# Side-chain changes in a minibinder for a bacterial DUF465 protein

The target, a bacterial DUF465 domain-containing protein, presents a largely helical surface on which leucines and isoleucines lie among acidic and basic residues. A binder must cover the nonpolar groups without stranding the neighboring charges away from water or a partner. All structures and binding effects described here are computed, and none has been measured.

Target sequence: MISKFFSEVKIMSEVGRDKALHKNIDTRIVELSREYHHGNDLIRDLKKVKLQLKDRIARAEKESKQLELFQEFKRKQDHIVRVDNTRLAKMERRDRKRRKALERKNAIS

The starting binder has two helices joined by a loop: SRERRERLRRFLRELETELRDAAREVRVILNAGMSSEDDRRYWSELLPLIEAALANIRRIERELA

Predicted structure:
Amino acid sequence: MISKFFSEVKIMSEVGRDKALHKNIDTRIVELSREYHHGNDLIRDLKKVKLQLKDRIARAEKESKQLELFQEFKRKQDHIVRVDNTRLAKMERRDRKRRKALERKNAIS
Amino acid sequence: SRERRERLRRFLRELETELRDAAREVRVILNAGMSSEDDRRYWSELLPLIEAALANIRRIERELA
């Protein structure tokens, strides 16, 4: 199984290529329409490729945004855990000091 | 005109090169491990569309020859 990090890097590289190809195809469709007066089959096929690229770009951008939100959520959860651990550590120190004080009191008596 | 035909021919050769390169890249991606069925489906659907455009380009180039 490919790691999530490796998949993210690959998706980002592919999105750049897809965006470049989408822009280039769009330019070529415009040029062809002007010069060739609608070569029907070719223009139709290019528009299908353009649409499929647009859909893939949108999906990749949605996935990248979802990853950003997940990483932000994880950072917030890690912070909450650290705060809890600090609070628990303080409670343990207070309990130990209280126990020590009780032991000293009992030893005198 | 002959001049317009030659410009169109040059345009089609450039476009053919660009689409052939795109198809090659898609084939590389399909041969590599894919992360999901959805990704594999999208790549598998894109390749035939590129090939159909290439077939039409080659047909028009033959008609212009």

Each design is compared with the parent sequence, the best one up to that point.

## Leu19 to Phe

With Phe replacing Leu19 in helix 1, the design is predicted to bind more weakly. The ring rests against target Ile25 and Leu46, which leucine only grazes, but other contacts disappear, including the salt bridge from binder Glu14 to target Arg28. The extra bulk may unsettle the surrounding interface.

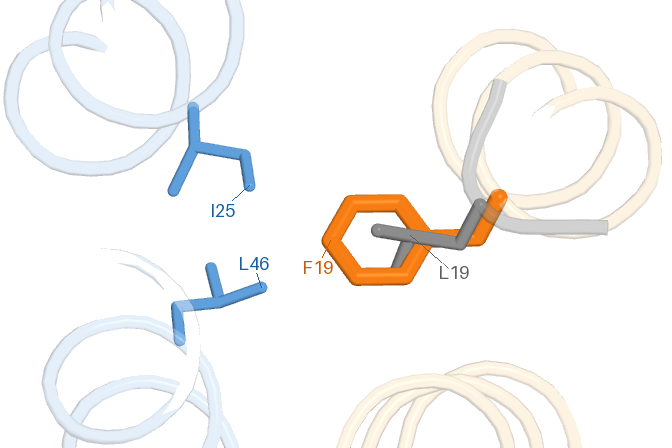
Leu19 to Phe beside target Ile25 and Leu46, with the old side chain gray, the new one orange and target residues blue. Each close-up shows one of several predicted models, with close polar atoms joined by dashes; the text counts only contacts that most of the models share.

## Glu14 to Gln, Asp38 to Tyr and Ala52 to His

Together these changes are predicted to be neutral. Gln14 in helix 1 gives up the salt bridge to target Arg28, while in helix 2 Tyr38 lies against target Arg59 and His52 hydrogen-bonds to target Asp45. Gains and losses may cancel, and the parent sequence is kept.

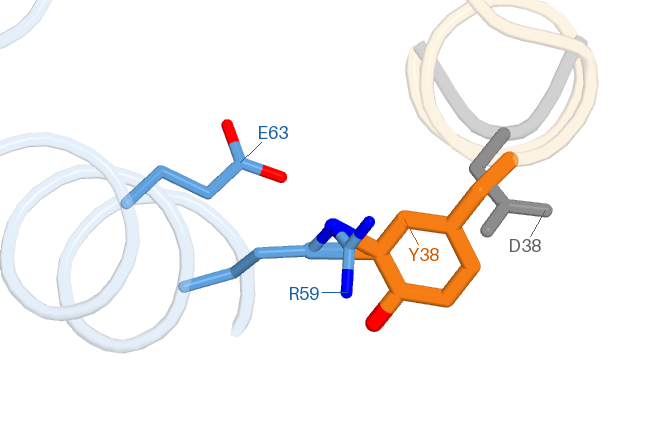
Asp38 to Tyr, with target Arg59 and Glu63.

## Leu49 to Tyr

Changing Leu49 to Tyr in helix 2 is expected to reduce affinity. Tyrosine keeps leucine's contacts with target Lys48 and Gln52 and adds Val49, so the contacts alone do not explain the loss.

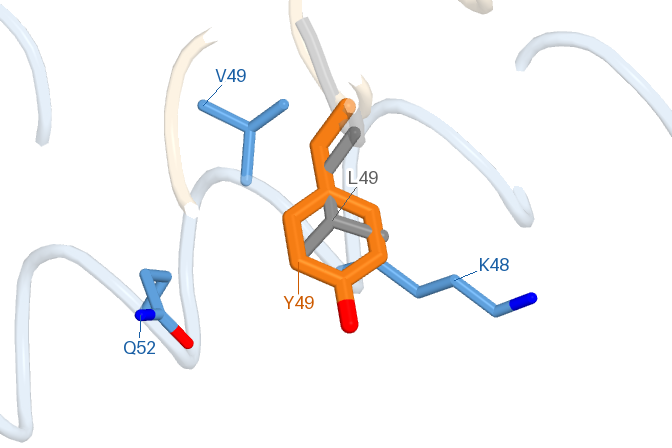
Leu49 to Tyr, with target Lys48, Val49 and Gln52.

## Ile60 to Tyr

The predicted effect of Ile60 to Tyr, late in helix 2, is negative. Both residues meet target Tyr36 and Leu42. The ring also reaches target Gly39, but binder Asn56 loses contact with target Asp41, suggesting that the larger side chain fits less comfortably.

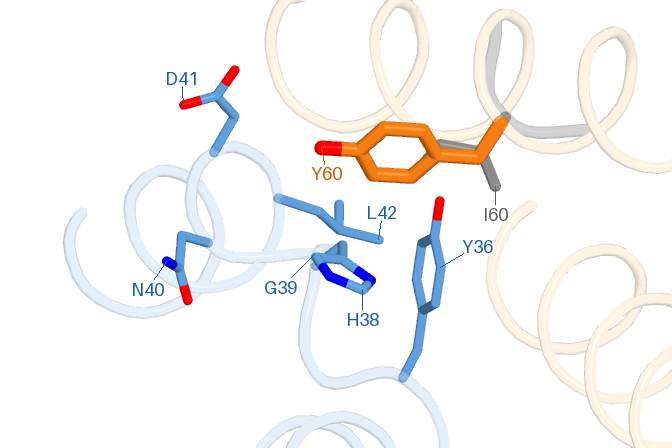
Ile60 to Tyr, with target Tyr36, Gly39, Asp41 and Leu42.

## Leu8 to Ala, Phe11 to His and Ile57 to Met

This combination is predicted to be deleterious. In helix 1, Ala8 no longer reaches target Tyr36, and His11 gains a hydrogen bond to target Arg28 but loses Leu32. Met57 in helix 2 still meets target Leu42. Reduced nonpolar coverage from helix 1 is a plausible cause, though no change is isolated.

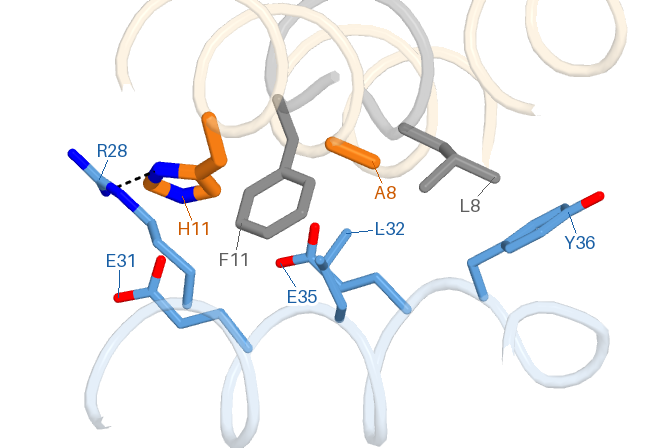
Phe11 to His and Leu8 to Ala, with target Arg28, Glu31, Leu32, Glu35 and Tyr36.

## Arg59 to Lys

Lys in place of Arg59 in helix 2 is predicted to be harmless but no improvement. Arginine only brushes target Asp41, and lysine has no lasting partner, so little seems at stake. The change is not retained.

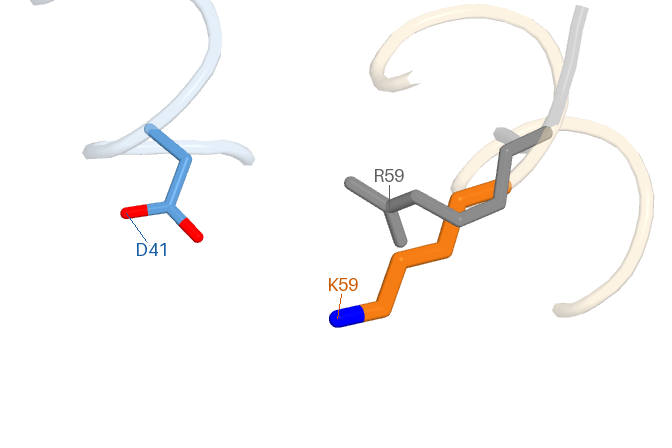
Arg59 to Lys, with target Asp41.

## Glu18 to Lys

Reversing the charge of Glu18 with Lys is predicted to be harmful. From helix 1, glutamate hydrogen-bonds to target Asn24 and forms a salt bridge with Arg28. Lysine merely leans on Asn24, and its positive charge probably suits the nearby arginine poorly.

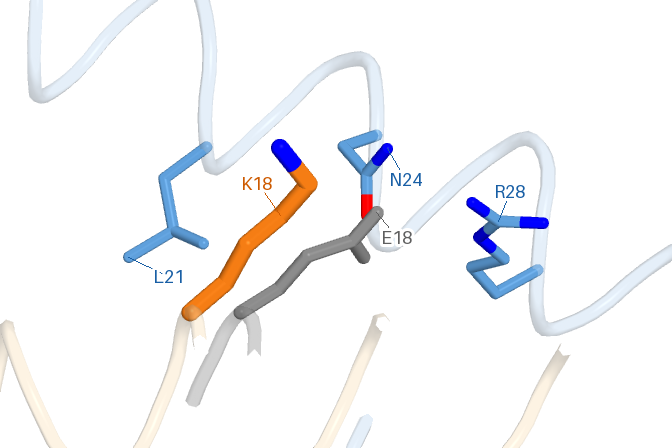
Glu18 to Lys, with target Leu21, Asn24 and Arg28.

## Ala53 to Tyr

Ala53 to Tyr, in helix 2, is expected to reduce affinity sharply. Alanine sits just within reach of target Leu42, Asp45 and Leu46, whereas the tyrosine design yields no reliable bound arrangement. The helix likely passes too close to the target to admit a ring.

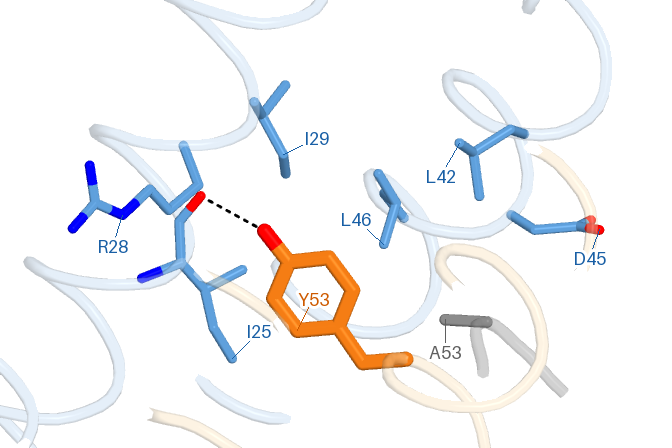
Ala53 to Tyr, with target residues including Leu42, Asp45 and Leu46.

## Phe11 to Ile

The design changing Phe11 to Ile is predicted to bind more tightly. Isoleucine keeps helix 1 against target Glu31 and Leu32 but draws back from Arg28, and binder Glu18 loses its hydrogen bond to target Asn24. A compact nonpolar group may fit better, although the contacts show no clear gain. This becomes the parent sequence.

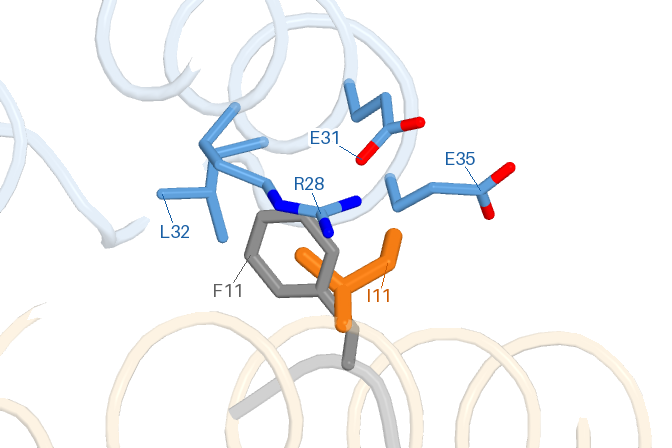
Phe11 to Ile, with target Arg28, Glu31, Leu32 and Glu35.

## Asn56 to Arg

Replacing Asn56 with Arg in helix 2 is expected to enhance affinity. Asparagine touches target Leu42 and hydrogen-bonds to Asp45. Arginine keeps the Leu42 contact and forms salt bridges with Asp41 and Asp45, so a long, positive side chain appears to complement this acidic patch. The change is carried forward.

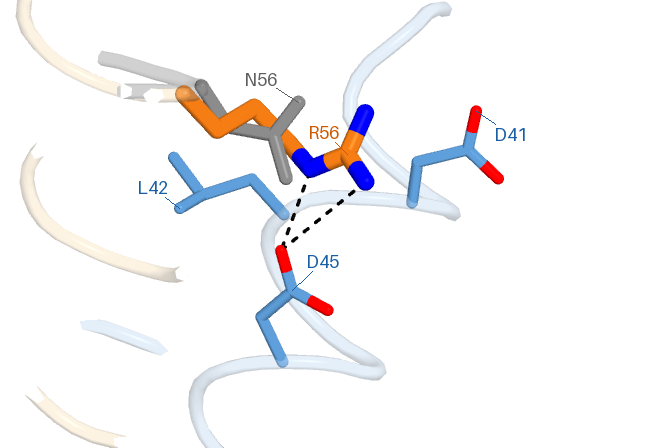
Asn56 to Arg, with target Asp41, Leu42 and Asp45.

## Ile57 to Glu

Ile57 to Glu is predicted to be neutral and is not adopted. This helix 2 position loses most of its contact with target Leu42, while binder Leu19 and Ala22 settle against target Leu46 and Leu21, respectively. Either the isoleucine contact is dispensable or these shifts compensate.

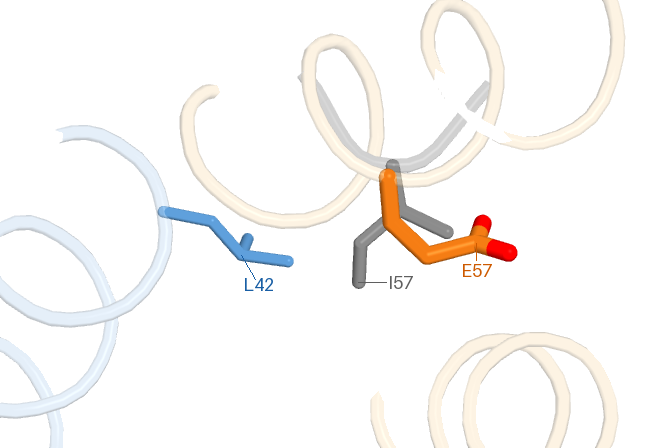
Ile57 to Glu, with target Leu42.

## Ile11 to Arg, Glu14 to Ala and Leu19 to Val

These helix 1 changes are predicted to be strongly deleterious. Arg11 forms salt bridges with target Glu31 and Glu35 but abandons Leu32. Ala14 cannot pair with target Arg28, and Val19 loses leucine's light touch on the target. The new charge pairs apparently cannot offset the combined losses.

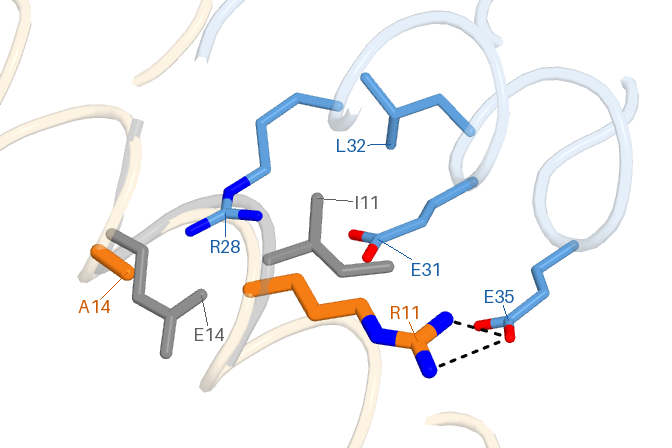
Ile11 to Arg and Glu14 to Ala, with target Arg28, Glu31, Leu32 and Glu35.

## Ile11 to Asn, Leu12 to Ile and Leu15 to Gln

With these changes in helix 1, the binder is predicted to bind much more weakly. Asn11 loses target Leu32, although Ile12 now rests against it. Gln15 keeps leucine's neighbors, target Arg28 and Leu46, but brings an amide into a partly nonpolar setting. The polar substitutions are likely culprits, though their shares cannot be separated.

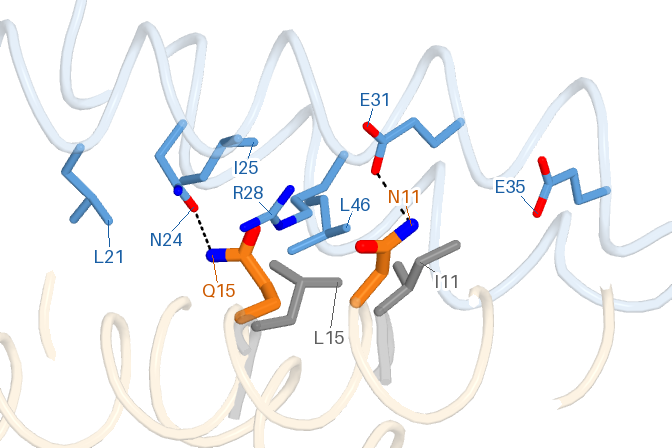
Leu15 to Gln and Ile11 to Asn, with target residues including Arg28, Glu31 and Leu46.

## Leu8 to Val, Glu25 to Arg and Leu46 to Gln

The predicted effect of this set is positive. In helix 1, Val8 keeps target Tyr36 and adds Glu35. Arg25 trades a salt bridge with target Arg17 for bridges to target Glu14 and Asp18, despite approaching the like charge of target Arg56.

In helix 2, Gln46 exchanges nonpolar contacts with target Val49 and Leu53 for contacts with target Gln52 and Arg56, including a backbone hydrogen bond with Gln52. Binder Ile29 and Gly33 also engage target Ile11 and Ser7, respectively. No single change can be credited, and all three enter the parent sequence.

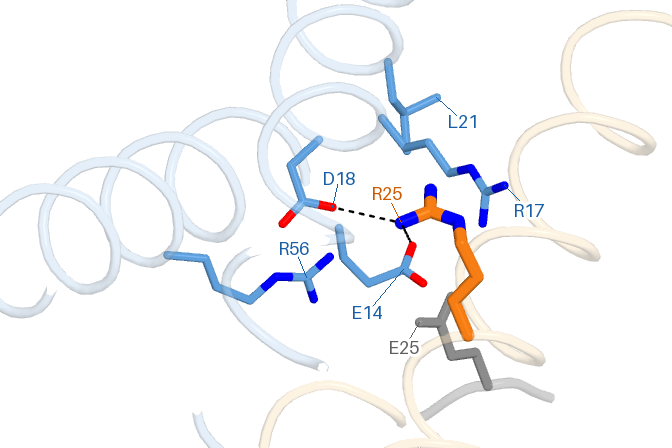
Glu25 to Arg, with target Glu14, Arg17, Asp18, Leu21 and Arg56.

## Glu45 to Asp

Shortening Glu45 to Asp in helix 2 is predicted to leave binding essentially unchanged. Both acids only skim target Gln52, which may explain the tolerance. Glutamate stays.

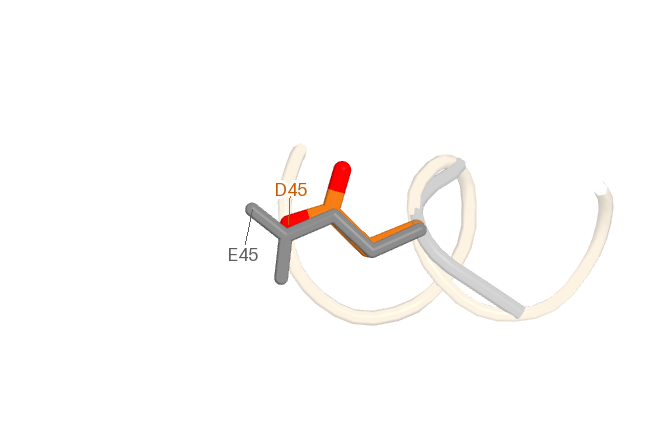
Glu45 to Asp, with no target residue near enough to draw.

## Arg56 to Lys

Exchanging Arg56 for Lys is predicted to be harmless, with no gain. Lysine still lies along target Asp41 and Leu42 and pairs with Asp45, though the Asp41 salt bridge is lost. A long cation thus seems sufficient at this helix 2 position. Arginine is retained.

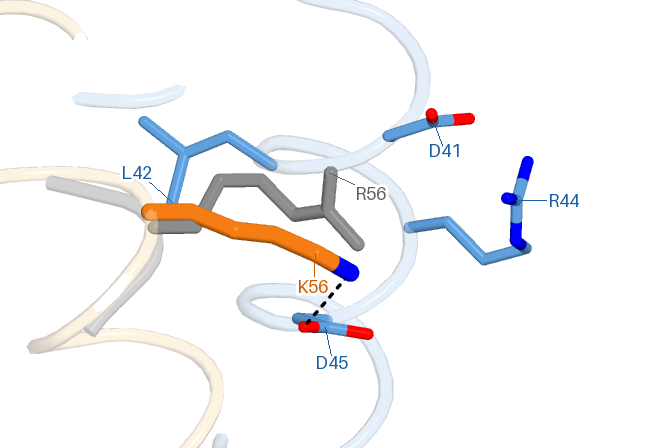
Arg56 to Lys, with target Asp41, Leu42, Arg44 and Asp45.

## Met34 to Ser

In the loop, Met34 to Ser is predicted to be neutral. Methionine's faint contact with target Ser7 vanishes, as do the contacts of binder Ile29 and Gly33, suggesting that this edge contributes little. The parent sequence stands.

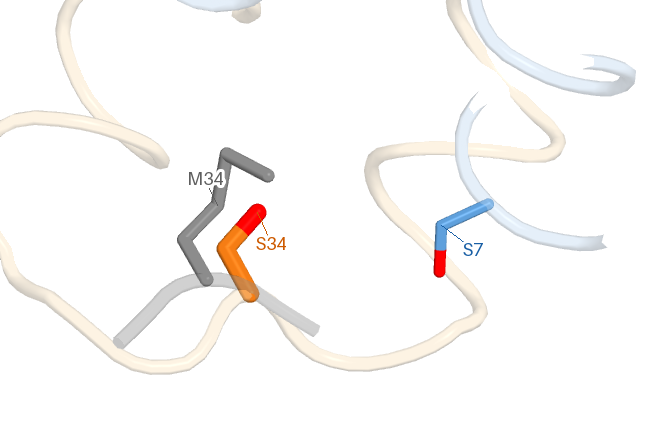
Met34 to Ser, with target Ser7.

## Arg4 to Gln, Glu14 to Thr and Glu61 to Gln

These changes are expected to have little net effect on affinity and are not kept. In helix 1, Gln4 swaps a hydrogen bond to target His37 for one to the backbone of target Glu35, and Thr14 forfeits the salt bridge to target Arg28. Position 61 in helix 2 stays clear of the target. As with Gln14 earlier, that bridge appears expendable.

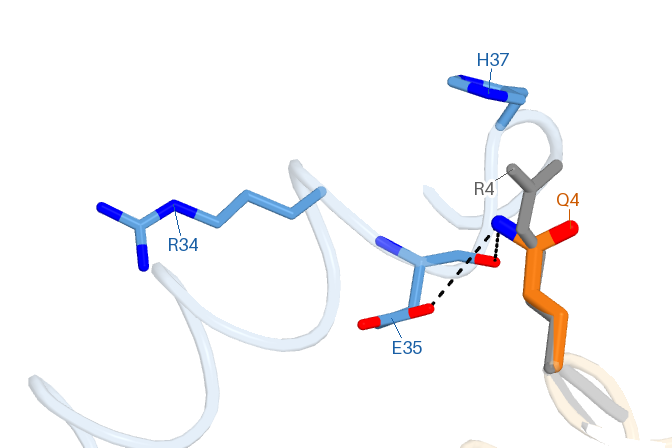
Arg4 to Gln, with target Arg34, Glu35 and His37.

## The resulting binder and what the target favors

The best design carries Val8, Ile11, Arg25, Gln46 and Arg56. It is predicted to bind far more tightly than the starting binder, with a confidently modelled interface.

Final sequence: SRERRERVRRILRELETELRDAARRVRVILNAGMSSEDDRRYWSEQLPLIEAALARIRRIERELA

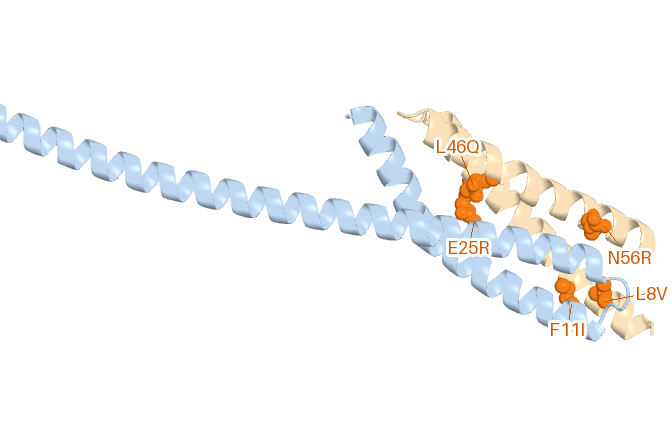
The final complex, with the target pale blue, the binder pale orange and side chains that differ from the start as orange spheres.

The predictions favor moderately sized nonpolar side chains at the center of the interface: binder Ile11 against target Leu32, binder Leu15 against target Leu46, and binder Ile60 against target Tyr36 and Leu42. Every design with a polar residue at position 11 fares worse, although each carries other changes too.

Around these, the predictions favor complementary charges: an acid at binder position 18 facing target Arg28, and Arg or Lys at binder position 56 facing target Asp41 and Asp45. Val8, Arg25 and Gln46 are supported only as a group, while binder positions 4, 14, 34, 45, 57 and 59 tolerate some substitution.

The changes to avoid, by these predictions, are charge reversal at binder position 18 and aromatic rings at positions 19, 49, 60 and especially 53, where alanine is the safer choice.